The surface in question was a stretch of beta strands, with the loops beside them, on YxjI from Ligilactobacillus. The binder covering it was a nanobody of 115 residues. All structures and outcomes were computational predictions, and none was measured by experiment.

The target, possibly one domain of the full protein, had this sequence: MRQLYARRRQFSLQGTTVVKDSNNNVIYTLMGAWGSRQGVLSLYHIDGRLAAEIKQRSLGVFPKFELYQGNRQIGSLRRHYGVGRDMIFVKQLNWLVIGNLMTFNYRVFHGRELIMQIAEVTGTSGTDLEFTITHEEDEPFCLCIAAILDYWAHSGKRQTKSIKSHHWRASFN

The starting nanobody had this one: QVQLQESGGGLVQAGGSLRLSCAASGSITSNNFMTWYRQAPGKQREWVATMTSSGYKYYASSVEGRFTLSRDNAKNTVYLQMNSLKPEDTAVYYCNLDDDDDEYWGQGTQVTVSS

Folding the sequences together gives this model.
Amino acid sequence: MRQLYARRRQFSLQGTTVVKDSNNNVIYTLMGAWGSRQGVLSLYHIDGRLAAEIKQRSLGVFPKFELYQGNRQIGSLRRHYGVGRDMIFVKQLNWLVIGNLMTFNYRVFHGRELIMQIAEVTGTSGTDLEFTITHEEDEPFCLCIAAILDYWAHSGKRQTKSIKSHHWRASFN
Amino acid sequence: QVQLQESGGGLVQAGGSLRLSCAASGSITSNNFMTWYRQAPGKQREWVATMTSSGYKYYASSVEGRFTLSRDNAKNTVYLQMNSLKPEDTAVYYCNLDDDDDEYWGQGTQVTVSS
């Protein structure tokens, strides 16, 4: 329904990141830090109301994350090794995320409905992320999912350089 | 603790059908995803199909229209009905259960499709 934008370089890094509409109005701010079992990233409306939170629940290259609205868990995500492309399931919401960590191009579905598309675009000061989101009420969860995907994309680049196929087999067998 | 047991693999002629079963033993939470993956020798593991605990079904484009998921909750079993099989469907098929806190894998069942 509308498009939102964030700076690619800063989106999921520690600190504060802003999310803007196509008219350059700030709509959300994303704050916090991750990398530990106590990591929390919080998304706020511009007026300061908490819109959603992400809590890290495990360690490793592709940690499990949980999505919250207030104190209520509304979803969780885990990435699987060895899939030819990224397939991520958002439990409780029953959303399917399909995409590619290397190009950071993702689509999110609920059944047959497209919920969000993420792509990198050229901005005035470098690379931006473009979020096309069908329903405005889904925006907080969509942005949280995108932040998780971005975190995994940074870890995935490191993992690609040091992929250990023997470890993968042991994990499945 | 949950254990997964795949069954129903075998040798079949192209155009034929097989039904795979993935039976889960143990305590499974109501919020889970059951997924079929496959892996041919020398290739990366490929996603095939996923069923959510809410009953949503998702299929890879290579199998959509030919493969059908179903579930028997009383038996904690997910089925993959494979119709119109092609030689390129030949692989070891793995069942995965992604439960609230844990992920489980079966040991796999071989499907071989001859021309």

Residues were numbered sequentially along each chain, not by an antibody scheme. Every mutation was in the nanobody, and each candidate was built on, and compared with, the best design so far, the incumbent. The first incumbent was the starting design, which could not be placed on the target with confidence.

The first candidate was p.Tyr58Leu, in CDR2, where the tyrosine had no contacts that could be trusted. It scored below the incumbent. Its own placement was also uncertain, so contacts offered no explanation.

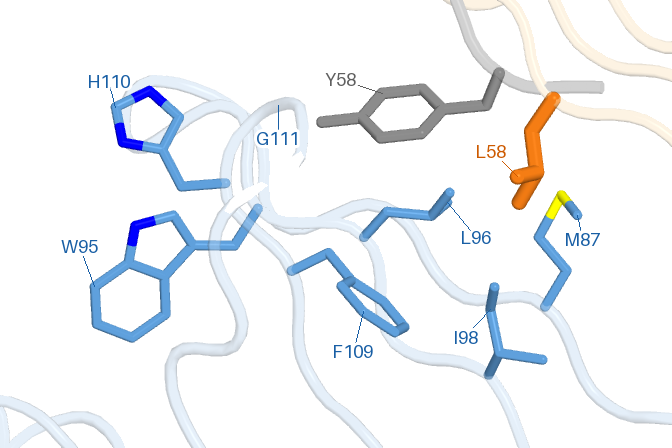
Close-up of p.Tyr58Leu near target Trp95, Leu96 and Phe109, with the old side chain in gray, the new one in orange and target residues in blue. These views use one predicted model apiece and draw its polar contacts as dashes; a bond that most other predictions lack is treated as absent in the text.

Next came p.Asn31Ile in CDR1, which exchanged a polar amide with no known partner for a branched hydrocarbon. The predicted effect was negative. The nanobody still had no dependable position, leaving the cause open.

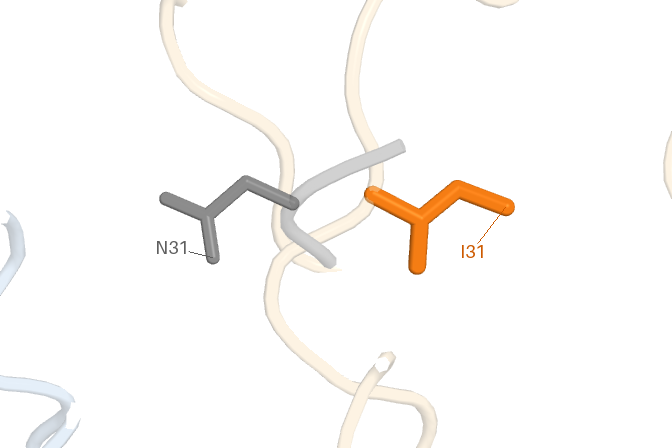
Close-up of p.Asn31Ile, with the old binder laid onto the new pose and no target residue near enough to draw.

The pair p.Tyr58Phe/p.Glu103Arg removed a hydroxyl in CDR2 and reversed a charge in CDR3, at residues whose contacts were unknown. It was predicted to be deleterious. No reliable complex emerged, and the two effects could not be separated.

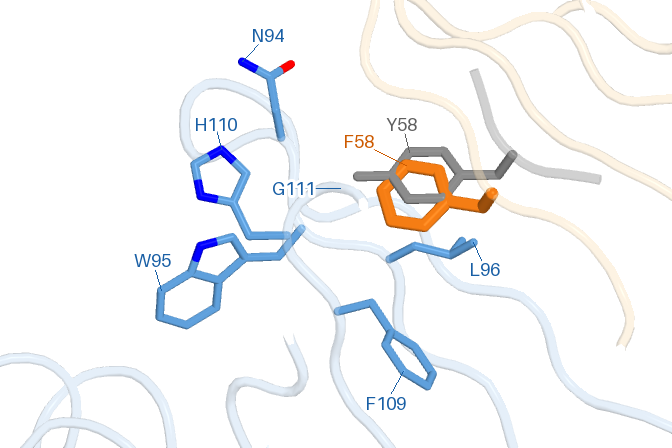
Close-up of p.Tyr58Phe with target Asn94, Leu96, Phe109 and Gly111.

With p.Asp98Gln, a CDR3 acid that had no assignable partner became a longer, neutral amide. Predicted binding was weaker. The placement remained too uncertain to show why, and the starting design stayed the incumbent.

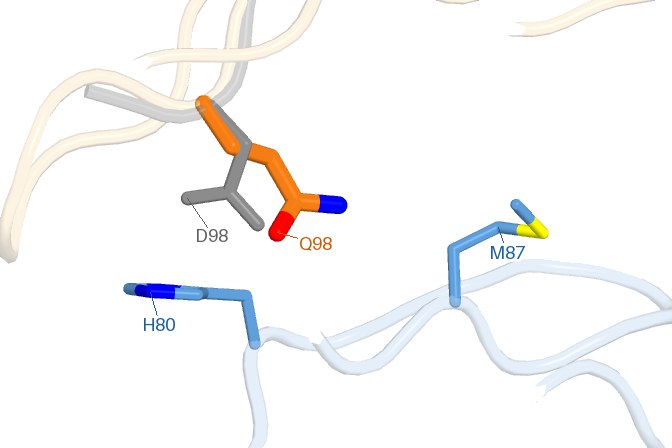
Close-up of p.Asp98Gln with target His80 and Met87, the old binder laid onto the new pose.

In CDR2, p.Thr52Phe put an aromatic ring in place of a small polar residue, again one without established contacts. This was predicted to be beneficial, and the candidate became the incumbent. The nanobody now had a credible position, with Phe52 lying against the target's Phe89 and Asn94. A ring could cover an exposed phenylalanine more fully than threonine could, which probably helped to anchor the loop.

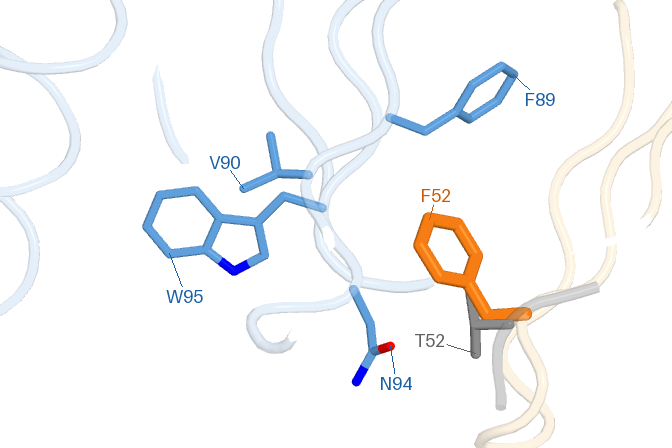
Close-up of p.Thr52Phe with target Phe89, Val90, Asn94 and Trp95.

The following candidate was p.Tyr56Asn/p.Asp98Gln. Tyr56 had rested on the target's Asn94, His110 and Gly111 and hydrogen-bonded to His110. Asp98 had formed salt bridges with target Arg78 and Lys91 and a hydrogen bond with His80. The pair scored far below the incumbent, and the defined binding mode disappeared. Losing either the ring or the charge could have been responsible, though the earlier result for p.Asp98Gln alone made the charge a reasonable suspect.

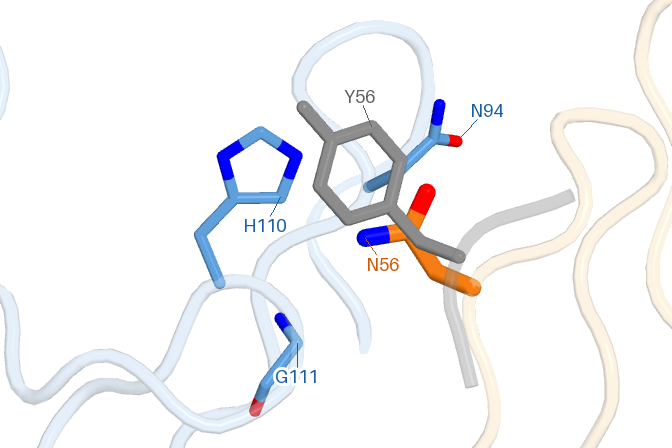
Close-up of p.Tyr56Asn with target Asn94, His110 and Gly111.

Then p.Phe33Met/p.Tyr56Phe changed two aromatic residues. Phe33, in CDR1, had touched the target's His80, Phe89 and Lys91, while Tyr56 had the packing and hydrogen bond just described. The predicted effect was positive, and both mutations were carried forward. Met33 kept the old contacts and also reached target Arg78, and Phe56 kept its packing without the hydrogen bond. Elsewhere, the nanobody's Tyr37 gained a hydrogen bond to target His80, Asp98 settled against target Arg78, and Asp101 made a backbone hydrogen bond with target Lys64. A flexible methionine may have let the surfaces fit more closely, but neither mutation was tested alone.

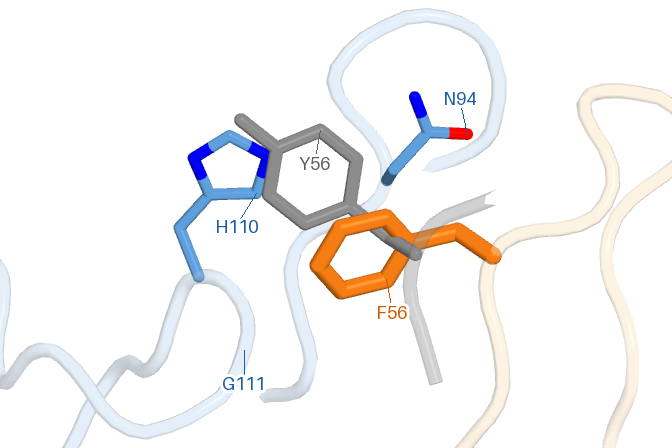
Close-up of p.Tyr56Phe with target Asn94, His110 and Gly111.

Two small CDR2 residues were enlarged in p.Thr50Met/p.Ser54Arg. Thr50 had sat against the target's Phe89, and Ser54 had hydrogen-bonded to its Asn94. Predicted binding was much weaker, and the nanobody could no longer be placed reliably. Crowding, a lost hydrogen bond, or an added positive charge facing an already basic surface were all possible causes.

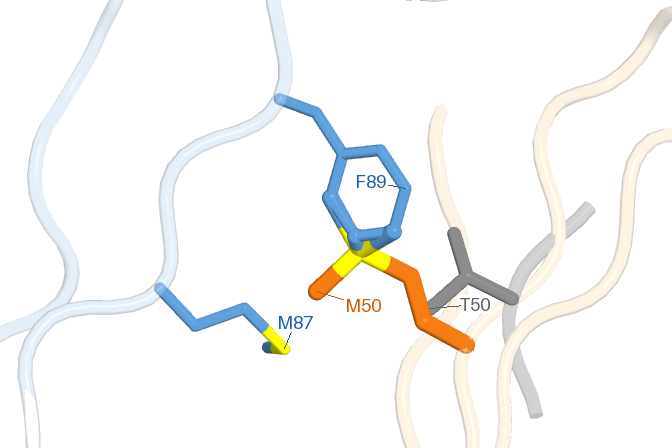
Close-up of p.Thr50Met with target Met87 and Phe89.

The mutation p.Phe52Ser removed the ring that by now touched the target's Phe89, Lys91 and Asn94. It was predicted to be deleterious. Serine reached only Phe89. The nanobody's Trp47 and Thr50 lost contact with that residue, and Met33 with target Lys91, although Tyr58 gained contact with Phe89. As with the original threonine, a small polar side chain seemed unable to hold this cluster together.

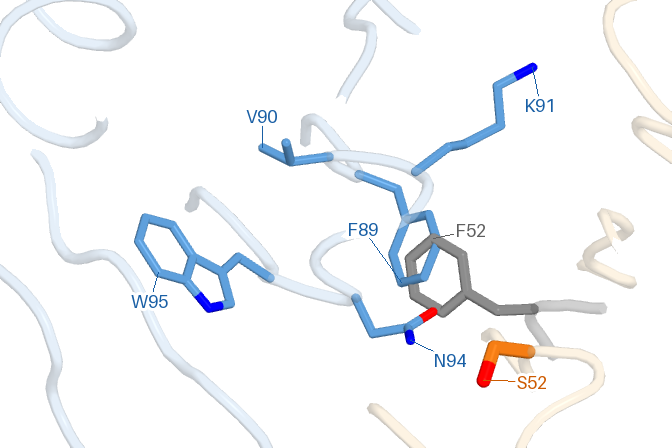
Close-up of p.Phe52Ser with target Phe89, Lys91 and Asn94.

In CDR3, p.Glu103Asn neutralized an acid that only grazed the target's His80. The predicted effect was neutral, and the incumbent stayed. Asn103 had no lasting contact, while the nanobody's Asn31 gained a backbone hydrogen bond with target Lys91. Position 103 apparently lay too near the edge for this charge to matter much.

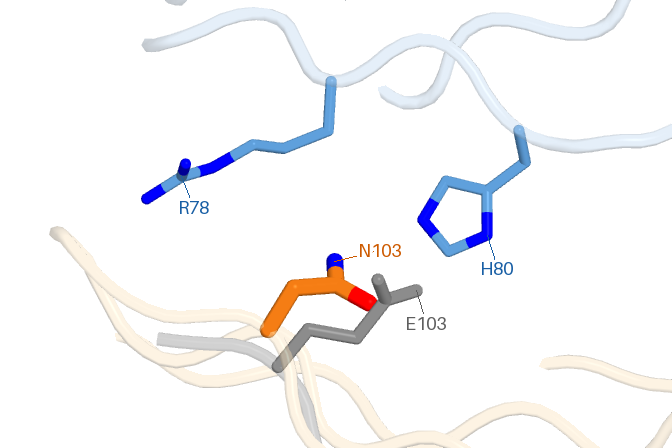
Close-up of p.Glu103Asn with target Arg78 and His80.

The pair p.Asn31Glu/p.Asp98Gly added an acid to CDR1 and took one from CDR3. Asn31 had only brushed the target's Ser76, Lys91 and Gln92, whereas Asp98 had packed against Arg78 and formed salt bridges with it and Lys91. The predicted effect was strongly negative, with no trustworthy complex remaining. The pairing prevented firm attribution, but it suggested that a nearby acid could not stand in for one placed between those basic side chains.

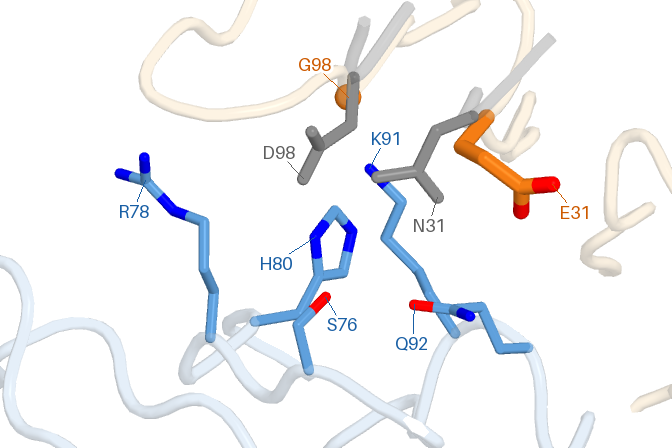
Close-up of p.Asn31Glu/p.Asp98Gly with target Ser76, Arg78, His80, Lys91 and Gln92.

With p.Phe56Arg, a long cationic side chain replaced the ring lying on the target's Asn94, His110 and Gly111. This scored below the incumbent. Arginine still touched Asn94 and Gly111, but it hydrogen-bonded to His110 instead of packing against it. Since phenylalanine had served without such a bond, a flat, uncharged surface was probably worth more here than a polar link.

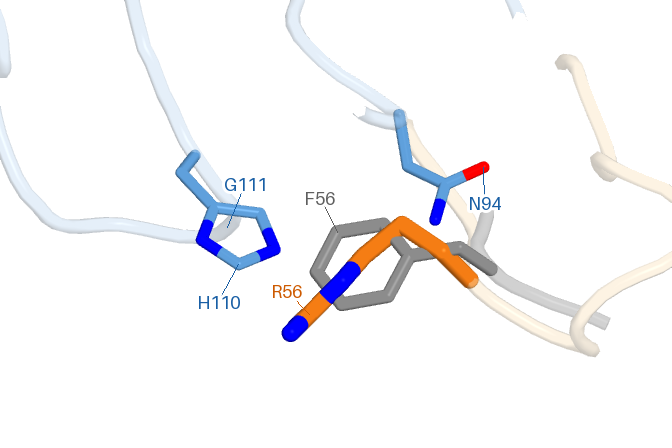
Close-up of p.Phe56Arg with target Asn94, His110 and Gly111.

Back in CDR1, p.Asn32Asp charged a residue that had no consistent contact with the target. It was predicted to be neutral and was not kept. The aspartate found no steady partner either, which probably explained the result. Backbone hydrogen bonds appeared between the nanobody's Asp98 and target Lys91, and between its Asp100 and target Lys64, without a net gain.

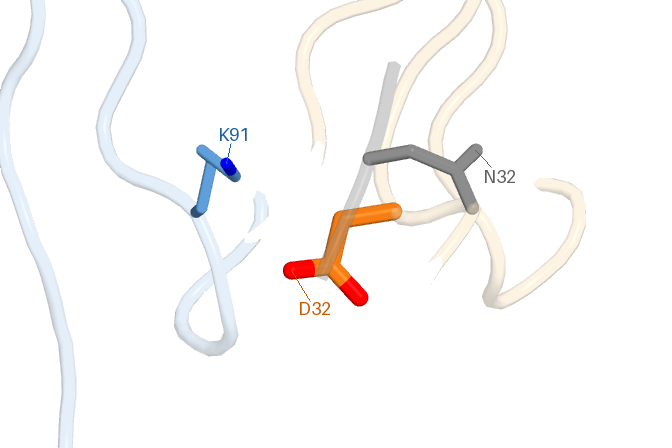
Close-up of p.Asn32Asp with target Lys91.

The candidate p.Thr50Val/p.Phe52Arg altered two residues that both contacted the target's Phe89, with Phe52 also touching its Lys91 and Asn94. Predicted binding was far weaker, and the nanobody lost its defined position. Valine is close to threonine in size, so replacing the ring with a positive charge beside target Lys91 seemed the likelier cause, although it was not isolated.

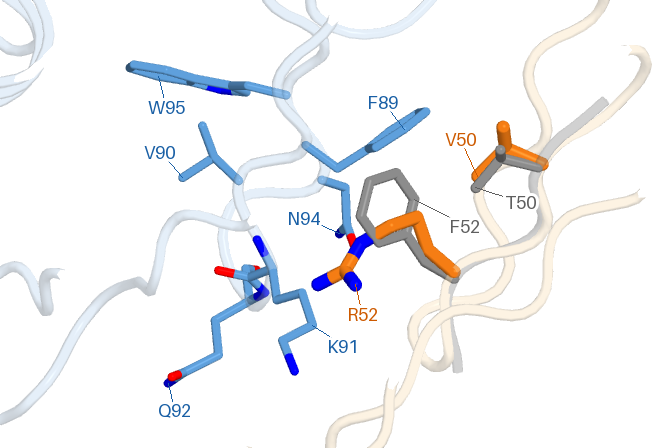
Close-up of p.Thr50Val/p.Phe52Arg with target Phe89, Lys91 and Asn94, the variant laid onto the earlier design's pose.

In p.Met33Ala/p.Tyr58Trp, one side chain shrank and another grew. Met33 had touched the target's Arg78, His80, Phe89 and Lys91. Tyr58 had packed on target Leu96 and Gly111 and hydrogen-bonded to the backbone of Asn94, Phe109 and Gly111. The pair scored far below the incumbent and gave no convincing placement. Alanine may have left a cavity, tryptophan may have been too bulky, or both.

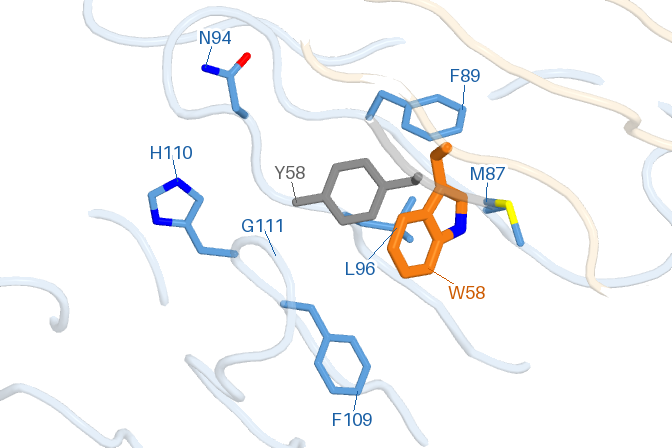
Close-up of p.Tyr58Trp with target Asn94, Leu96, Phe109 and Gly111.

On its own, p.Tyr58Phe removed just the hydroxyl through which tyrosine could bond to the backbone of target Asn94, Phe109 and Gly111. It was predicted to be strongly deleterious, and the modeled complex became unreliable. A plausible reading was that the ring still filled the space while leaving polar backbone groups without a partner.

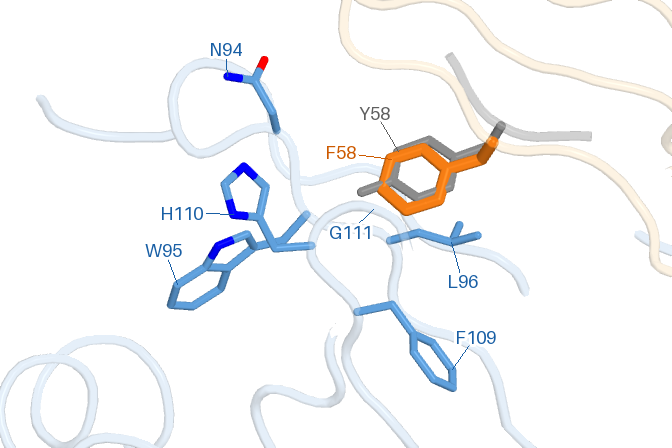
Close-up of p.Tyr58Phe with target Asn94, Leu96, Phe109 and Gly111.

At the same position, p.Tyr58Thr put a short polar residue in place of the tyrosine, with its backbone bonds and its packing on target Leu96 and Gly111. Predicted binding was stronger, and this candidate became the incumbent. Thr58 made only glancing contact with Gly111, and the nanobody's Trp47 lost contact with target Phe89. However, framework residues Tyr37 and Gln44 gained packing on target Val83 and Gly84, respectively, and Asn31 gained a backbone hydrogen bond with target Lys91.

The local contacts did not explain the improvement. Perhaps a large residue here needed tyrosine's well-placed hydroxyl, which leucine, phenylalanine and tryptophan lacked, whereas a small one left room for water and let the nanobody settle differently.

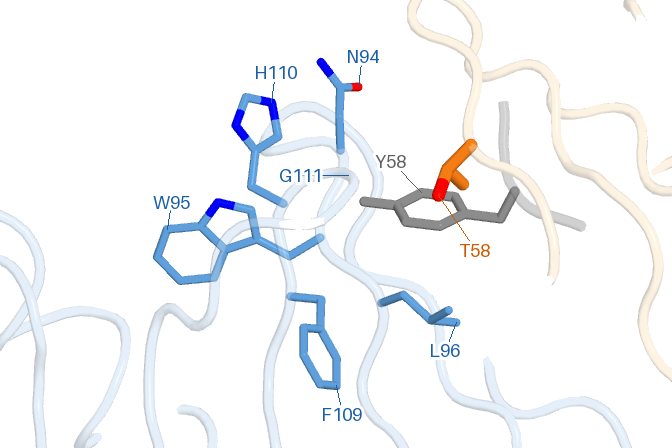
Close-up of p.Tyr58Thr with target Asn94, Leu96, Phe109 and Gly111.

The mutation p.Ser54Gly removed the small side chain of a residue that hydrogen-bonded to the target's Asn94. The predicted effect was strongly negative, and no confident placement survived. The loss of that bond, or the extra freedom glycine gave CDR2, may have been the cause. The poor result of the pair containing p.Ser54Arg was also consistent with a need for serine.

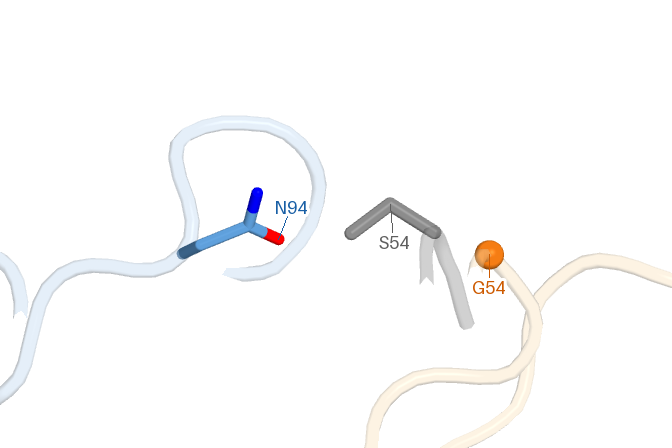
Close-up of p.Ser54Gly with target Asn94, the variant laid onto the earlier design's pose.

The best design overall was therefore p.Phe33Met/p.Thr52Phe/p.Tyr56Phe/p.Tyr58Thr. It scored far above the starting nanobody, although confidence in its predicted interface was only moderate.

Its sequence was: QVQLQESGGGLVQAGGSLRLSCAASGSITSNNMMTWYRQAPGKQREWVATMFSSGFKTYASSVEGRFTLSRDNAKNTVYLQMNSLKPEDTAVYYCNLDDDDDEYWGQGTQVTVSS

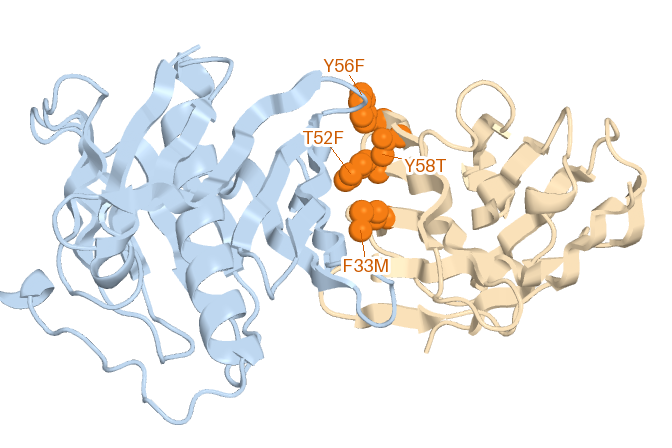
The whole final complex, with the target in pale blue, the nanobody in pale orange and the side chains that differ from the start as orange spheres.

What the predictions favored on this target was a hydrophobic center with specific polar contacts around it. The target's Phe89 was covered by the nanobody's Met33, Thr50 and Phe52, with the clearest evidence for an aromatic ring at 52. Around target Asn94, His110 and Gly111, the preferred arrangement was serine at 54, an uncharged ring at 56 and a short polar residue at 58. Target Arg78, His80 and Lys91 were best met by aspartate at 98.

The modeled interface also drew on residues that were never varied. The nanobody's Asp101 formed a salt bridge with target Lys64, and its Glu64 with target Arg112. Its framework residues Tyr37, Gln44, Arg45 and Trp47 together covered target His80, Val83, Gly84, Met87 and Leu96.

The predictions argued against removing the acid at 98, shrinking 52, putting glycine at 54 or arginine at 56, and placing a large side chain without a hydroxyl at 58. Arginine at 52 or 54, alanine at 33 and changes at 50 fared badly too, but were seen only in pairs. The charge changes at peripheral positions 32 and 103, tested singly, made little predicted difference.